# A nanobody against an ABM domain-containing protein

The target is an ABM domain-containing protein from the Bacteroidota/Chlorobiota group, and the sequence shown may be one domain of it. The site combines strands carrying aromatic and aliphatic side chains, neighbouring helices and an acidic loop.

Target sequence: MGKVVFSIRYEVLEDKLEDYFDVIRELKNIIDAEELEDYKVYKVHGKKNQFAELYTFASQEAYDNFDDDPDERVDILMSKLSDLLKPGTSEYLTLKEI

Starting nanobody: QVQLVESGGGSVQAGGSLRLSCAASGSISSLKVLAWFRQAPGKGREGVAVIVLGILYADAVKGRFTISQDNAKNTLYLQMNSLKPEDTAMYYCAAGNFLEMLLFGNPNSKPDYWGQGTQVTVSS

In silico complex, binder last:
């Protein structure tokens, strides 16, 4: 059983980039769950203002058993994040390691 | 206590349209995300549409279904056009935190609250 990666890619509103980086910095400090092996955020090479978040689970079992422990700070930051995105630009993909 | 009440289901012929509503009663924190799931006979629940970091749709409904939300009324909508027999299912409104709803395609997703569902039946 290989790793599972949930990815979501989007475009950030140009006038909101500084706010976006602040939100991502805070999210990187507080996102933590037993089943979640890694949380990384990348700039999409060659695409203006586009970023991807990758959530890595060590196995299909970890992905299937993901049980997010409620953390109001994460929900606040995610709500703020959603307001920084250019509408209609979000794409997601769940990948399984072969 | 939070209650989610779905309405708007029914029977239609293939190619028809339905509009589902989910009314949230009680106090739902603005930090909860509402989404549509469905369950066909003999199958697990699957995510249909959610508003989280943008709007996400299951591939099977992309281009045919439109999710929208009226925050002032705590109401979530699903406009279903060009309905097919394979859309026949019980449709559920669910509420959960942002990380759980990002994984709405996970068959083991565990939103905090579920409605009782509204049946959609599409005949050929």
């Amino acid at each position: 059983m290989g790793k599972v990666v949930f990815s979501i890619r989007y475009e950030v509103l140009e006038d909101k980039l500084e706010d976006y980086f602040d939100v991502i910095r805070e999210l990187k400090n507080i996102i933590d769950a037993e089943e979640l092996e890694d949380y990384k955020v990348y700039k999409v090479h060659g695409k203006k203002n586009q970023f991807a978040e990758l959530y890595t689970f060590a196995s299909q079992e970890a992905y299937d058993n993901f049980d997010d422990d409620p953390d109001e700070r994460v929900d606040i930051l995610m709500s703020k994040l959603s307001d920084l995105l250019k509408p209609g630009t979000s794409e997601y993909l769940t990948l399984k390691e072969i | 206590q939070v209650q989610l009440v779905e309405s708007g289901g029914g029977s239609v012929q293939a190619g028809g349209s339905l509009r589902l509503s989910c009314a949230a009663s009680g106090s739902i924190s603005s930090l909860k995300v509402l989404a549509w799931f469905r369950q066909a006979p003999g199958k697990g629940r699957e995510g249909v549409a959610v508003i989280v970091l943008g709007i996400l749709y299951a591939d099977a409904v992309k281009g045919r279904f439109t999710i929208s939300q009226d925050n002032a009324k705590n109401t979530l909508y699903l406009q279903m056009n060009s309905l097919k027999p394979e859309d026949t299912a019980m449709y559920y409104c669910a509420a959960g935190n942002f990380l759980e709803m990002l994984l709405f395609g996970n068959p083991n997703s565990k939103p905090d609250y579920w409605g009782q569902g509204t049946q959609v039946t599409v005949s050929s």

Numbering is sequential along each chain and follows no antibody scheme. All structures and effects on binding come from a predictive model's assessment of the interface, and none is measured.

At the start, the binder's CDR1 rests L31 against target E72, D75 and I76. CDR2 places L53 and L56 against target I8, while CDR3 spreads F98, L99, L102, L103 and F104 over a largely hydrophobic surface. Each step edits the parent sequence, meaning the best design so far.

Step 1. With L53D in CDR2 and L103Y in CDR3, computed binding goes down sharply, and the parent sequence stays. Binder L53 had nestled among target I8, L81, S82 and L85, and L103 against target F6 and F66. The variant has no reliable pose. Burying a charged aspartate among hydrophobic residues is probably costly, although the tyrosine's hydroxyl could also contribute.

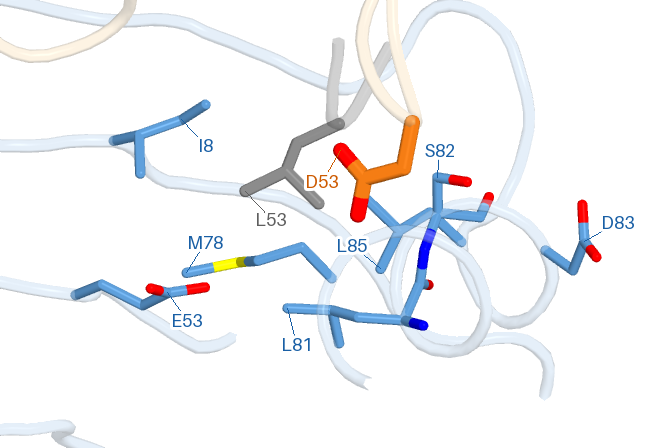
L53D is overlaid on the parent pose near target I8, L81, S82 and L85, with the old side chain gray, the new one orange and target residues blue. In every panel, a dashed line is a polar contact in that particular model; the discussion ignores those that don't recur across predictions.

Step 2. G54A in CDR2 and L102P in CDR3 give a variant predicted to bind far more weakly, and both are dropped. Binder G54 had grazed target L85 and S90, while L102 lay against target F6 and Y55. The model cannot place the variant confidently. Proline may sacrifice that packing and distort the loop, and alanine may disfavor a backbone shape open to glycine.

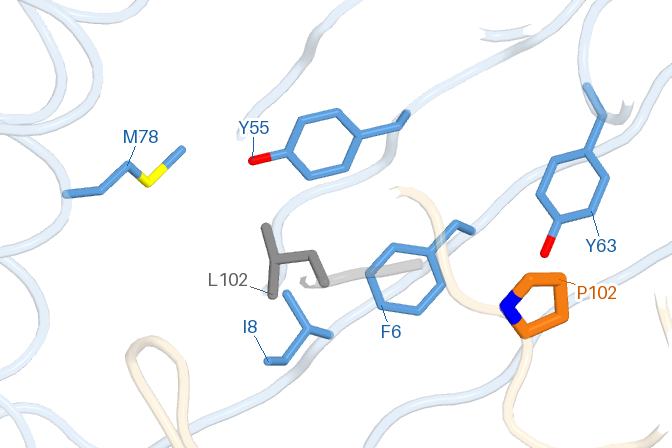
L102P is overlaid on the parent pose beside target F6, Y55 and M78.

Step 3. K32M in CDR1 with F98W in CDR3 is superior by the score, and both enter the parent sequence. Binder position 32 has no consistent target contact before or after. W98 keeps the backbone hydrogen bond to target D75 and the packing against D75, M78 and S79, and also reaches S82. Binder N108 gains a hydrogen bond to the target D64 backbone. The larger ring plausibly covers more helix, but its effect cannot be separated from that of K32M.

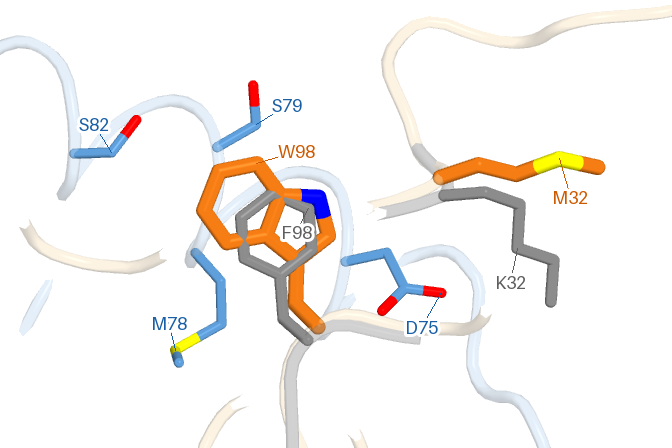
The F98W and K32M variant is shown with target D75, M78, S79 and S82.

Step 4. The CDR3 edits L99F and L102D are expected to make a much weaker binder and are discarded. Binder L99 had contacted target Y55, F66 and D68, and L102 the rings of target F6 and Y55. No trustworthy pose emerges. Aspartate seems poorly suited to this aromatic patch, and phenylalanine may crowd it.

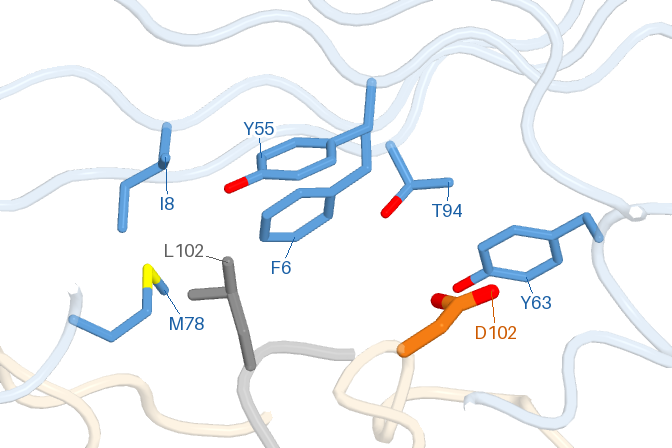
L102D is overlaid on the parent pose among target F6, I8, Y55 and M78.

Step 5. After I55S in CDR2 and E100K in CDR3, computed binding goes up, and the pair is carried forward. Binder I55 only brushed target S90, and serine makes no lasting contact. Binder E100 held a negative charge near target D67, whereas lysine forms a salt bridge with it, and binder K110 now meets D67 too. Turning repulsion into attraction is the likeliest explanation, though I55S may contribute.

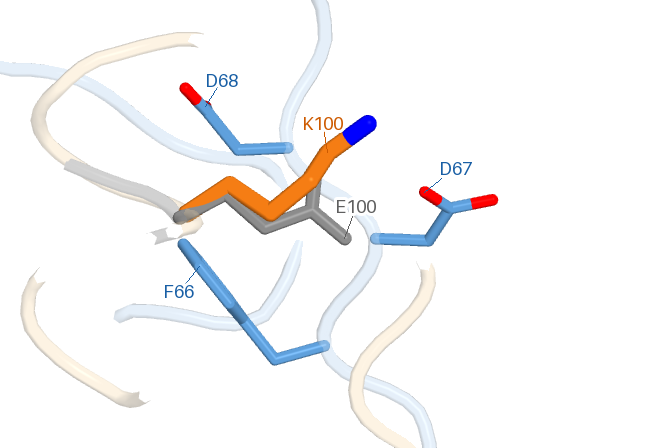
E100K is shown beside target F66, D67 and D68.

Step 6. The variant with A58G in CDR2 and S109I in CDR3 is predicted to bind more tightly and becomes the parent sequence. Binder position 58 skims target Y92 either way, and I109 lightly touches target F66 where serine had no regular contact. Binder L102 also gains packing against target M78. The direct contacts explain little, so a subtle shift in the loops may be involved.

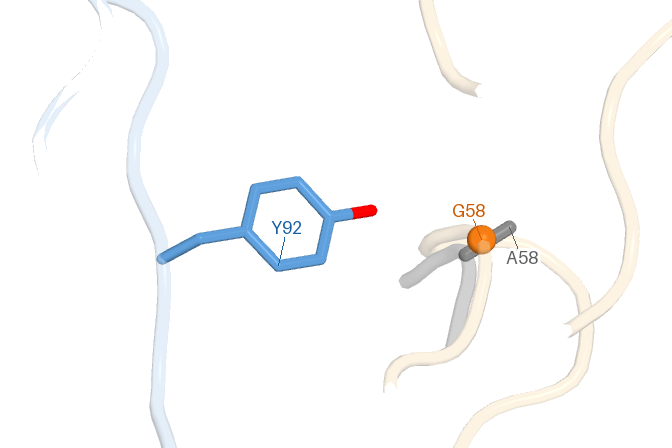
A58G is shown next to target Y92.

Step 7. N97S and N106T, both in CDR3, leave computed binding about the same and are not adopted. Binder position 97 trades packing against target P70 for glancing contact with D68 and D75. T106 still rests on target Y63 but lacks asparagine's hydrogen bond to its backbone. New contacts may compensate: binder P107 meets target D64, and binder N108 hydrogen-bonds to target N65.

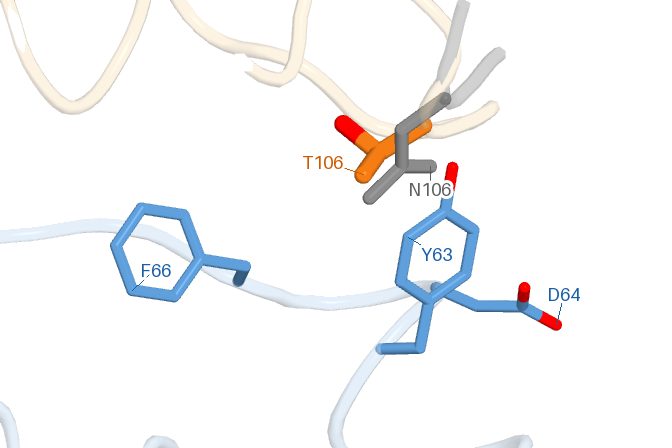
N106T is shown with target Y63, D64 and F66.

Step 8. W98F with F104L in CDR3 is inferior by the score, so the parent sequence stands. Binder position 98 no longer reaches target S82, and L104 only grazes target Y92, against which phenylalanine had packed. Binder L102 also loses target M78, although some contacts form elsewhere. Reduced aromatic surface may explain the decline, but either edit could be responsible.

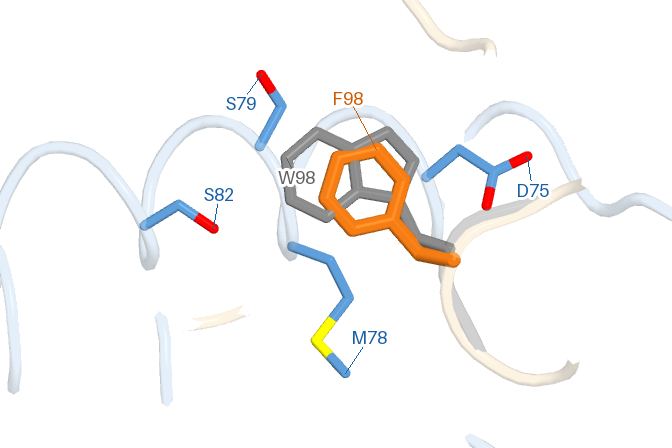
W98F is shown against target D75, M78, S79 and S82.

Step 9. With L99I and L102T in CDR3, computed binding goes down steeply, and neither is kept. Binder L99 had reached target I31, Y55, F66 and P70, but isoleucine retains only F66. T102 keeps target F6 and loses Y55 and M78. CDR2 also loses contacts with target S82 and Y92. Both new side chains branch close to the backbone, suggesting that this patch needs leucine's shape and reach as well as hydrophobicity.

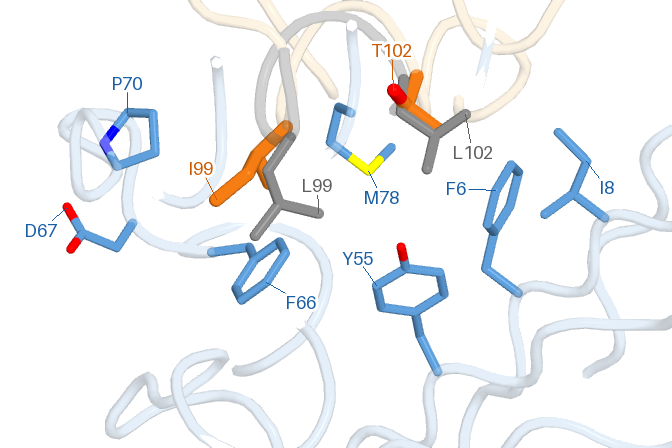
L99I and L102T are shown among target F6, Y55, F66, P70 and M78.

Step 10. The CDR3 pair W98P and N106T is roughly level by the score, leaving the parent sequence in place. Binder P98 still contacts target D75 and M78, but gives up S79, S82 and the backbone hydrogen bond to D75. T106 loses its hydrogen bond while lying against target Y63 and D64. Gains elsewhere, including binder L99 against target M78, may offset the losses. Tryptophan therefore appears dispensable in this combination.

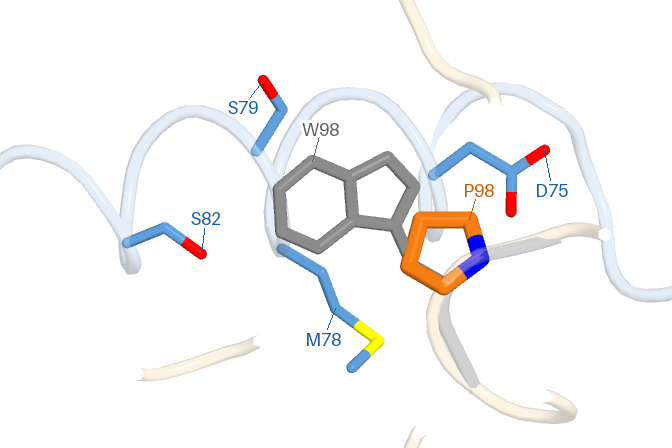
W98P is shown beside target D75, M78, S79 and S82.

Step 11. L53T in CDR2 and K110R in CDR3 are expected to give a weaker binder and are set aside. Binder T53 keeps target I8 and the backbone hydrogen bond to S90, and adds Y10, but loses M78, L81, S82 and L85. R110 lacks lysine's contact with target D67. Threonine is probably too short to span strand and helix, although the arginine may share the cost.

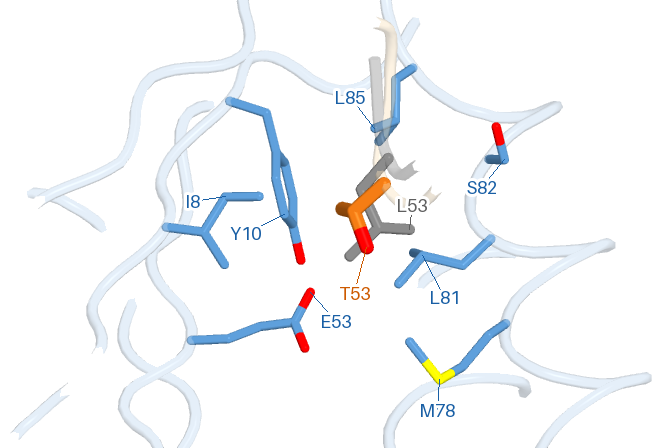
L53T is shown among target I8, Y10, M78, L81, S82 and L85.

Step 12. Carrying L103I and G105L in CDR3, the nanobody is predicted to bind more weakly, so the parent sequence is retained. Binder I103 keeps target F6 and F66 but exchanges F57 for Y63. L105 lies against target Y92, whereas glycine had brushed Y63, and binder L102 loses target M78. Altered branching or the loss of a flexible glycine may unsettle the loop enough to outweigh the new contacts.

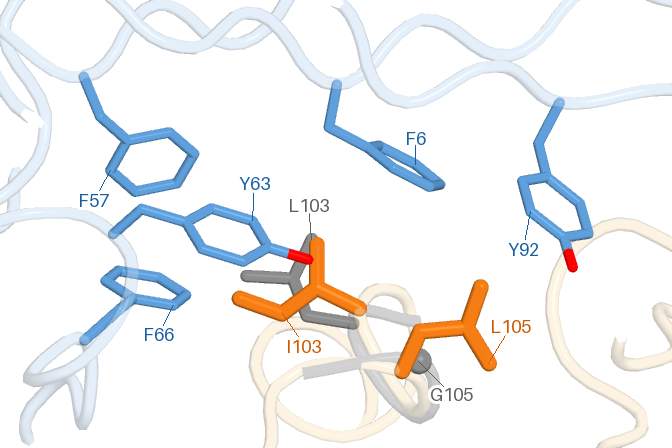
L103I and G105L are shown with target F6, F57, Y63, F66 and Y92.

Step 13. G54K in CDR2 with N106L in CDR3 is far inferior by the score and is dropped. Binder G54 had sat lightly against target L85 and S90, and N106 had hydrogen-bonded to the target Y63 backbone. With no dependable pose, the reasons are tentative: lysine may not fit where glycine does, and leucine's side chain cannot make that bond.

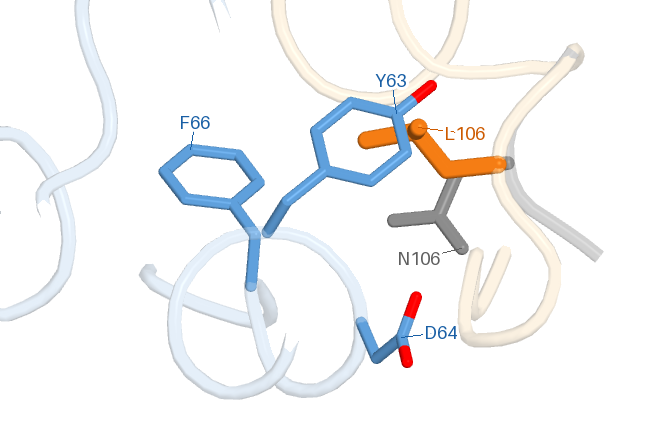
N106L is overlaid on the parent pose near target Y63, D64 and F66.

Step 14. N97S and N106A in CDR3 make little difference to computed binding, and the parent sequence continues. Binder S97 keeps contact with target P70, and A106 stays against target Y63 without the hydrogen bond. As in step 7, binder P107 and N108 make new contacts with target D64 and N65. A small residue at position 106 seems to let the neighbouring loop compensate.

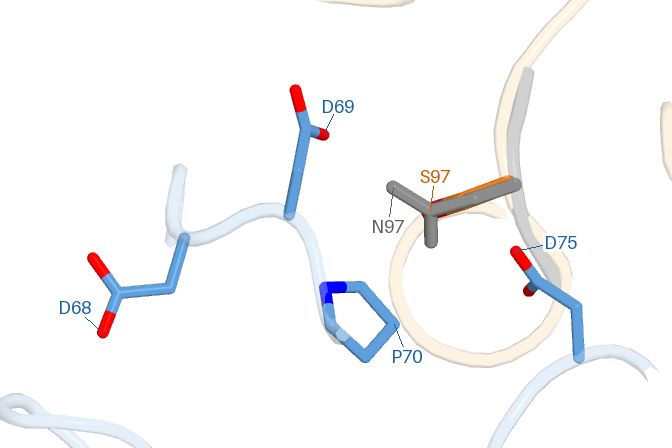
N97S is shown near target D68, D69, P70 and D75.

Step 15. Combining N106L and K110N in CDR3 gives a variant expected to be a much weaker binder, and it is discarded. Binder L106 touches target Y63 without the hydrogen bond, N110 loses target D67, and binder L103 loses target F57. Since alanine and threonine also lack that bond, leucine's bulk is the more plausible problem at position 106. N106L is never tested alone, however, so this remains an inference.

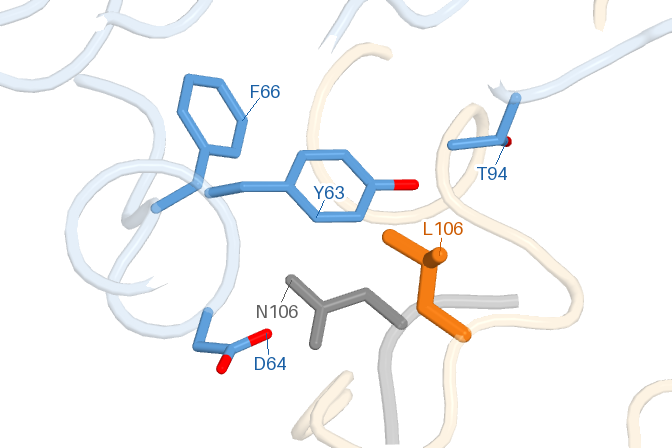
N106L is shown with target Y63, D64, F66 and T94.

Step 16. With N97S and L103F in CDR3, the nanobody is predicted to bind about as tightly as the parent sequence, which stays. Binder S97 only skims target D68, P70 and D75. F103 preserves leucine's contacts with target F6, F57 and F66 and adds Y55. This aromatic cluster apparently has room for another ring, without an evident benefit.

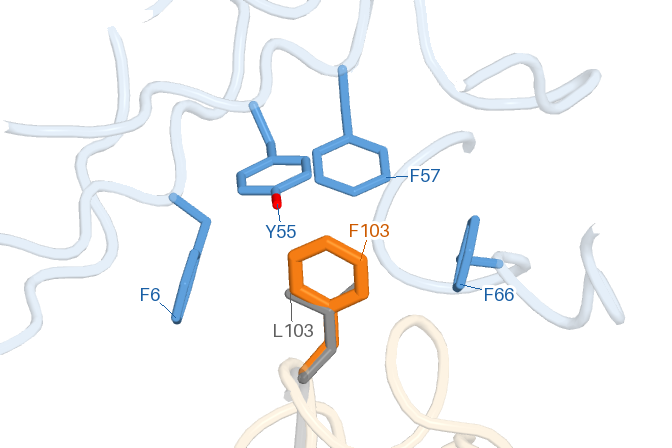
L103F is shown among target F6, Y55, F57 and F66.

Step 17. G58A in CDR2 and N97S in CDR3 leave computed binding essentially unchanged and are not kept. Binder position 58 still just brushes target Y92. S97 exchanges packing against target P70 for a hydrogen bond to D68, and binder K110 loses target D67. Restoring alanine at no apparent cost hints that S109I mattered more in step 6, though N97S clouds the comparison.

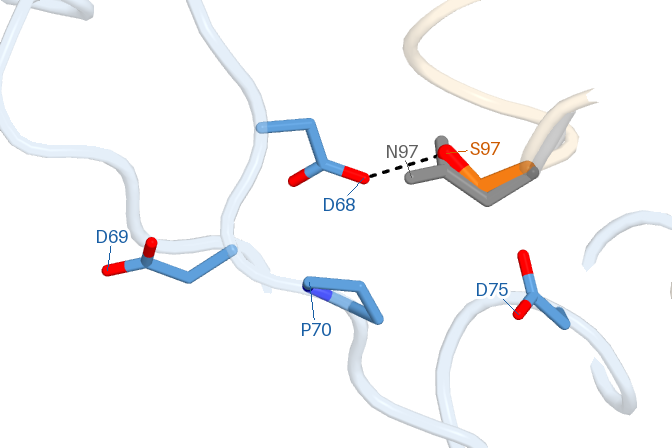
N97S is shown alongside target D68, D69, P70 and D75.

Step 18. After S55N in CDR2 and L103S in CDR3, computed binding goes down, and both are rejected. Binder N55 adds only a faint touch on target S90. S103 keeps target F6 and F66 but loses F57, and binder Y57 loses its backbone hydrogen bond to target Y92. Small, polar serine probably underfills the aromatic cluster; isoleucine also missed target F57, whereas leucine and phenylalanine reach it.

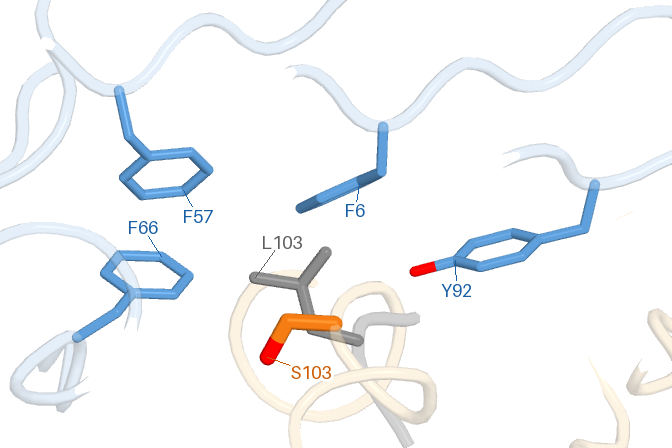
L103S is shown with target F6, F57, F66 and Y92.

The best design overall is the parent sequence from step 6, carrying K32M, I55S, A58G, F98W, E100K and S109I. It is predicted to bind far more tightly than the start, and its interface is modelled with confidence.

Final nanobody: QVQLVESGGGSVQAGGSLRLSCAASGSISSLMVLAWFRQAPGKGREGVAVIVLGSLYGDAVKGRFTISQDNAKNTLYLQMNSLKPEDTAMYYCAAGNWLKMLLFGNPNIKPDYWGQGTQVTVSS

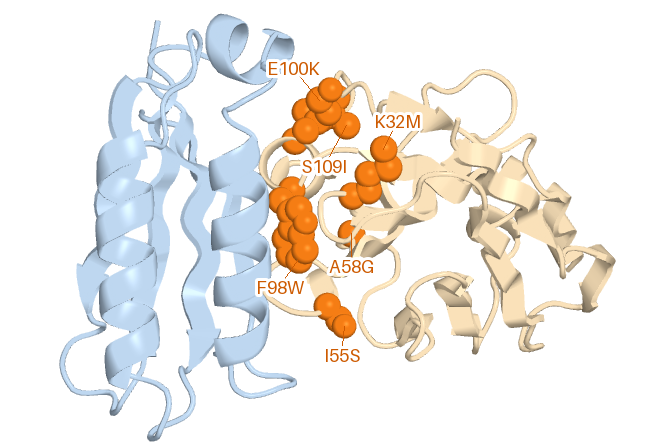
The whole final complex is shown with the target pale blue, the binder pale orange and the side chains that differ from the start as orange spheres.

Against this target, the predictions favor a closely fitted hydrophobic core. Binder L53 spans target I8 and the helix bearing M78, L81 and S82, while binder L99, L102 and L103 cover target F6, Y55, F57 and F66. Leucine suits all these positions, with phenylalanine also tolerated at 103. Around the core, the favored binder has lysine at 100 facing the acidic loop at target D67, and an aromatic residue at 104 against target Y92. Tryptophan at binder position 98 covers the helix, although proline can serve, and there is room for serine at 97 and alanine or threonine at 106.

The predictions argue against charged, small polar or beta-branched residues in the binder's core, proline at 102, a negative charge at 100, leucine at 106, and replacing the glycines at 54 and 105. Because the edits come in pairs, these preferences are firmest where several variants agree.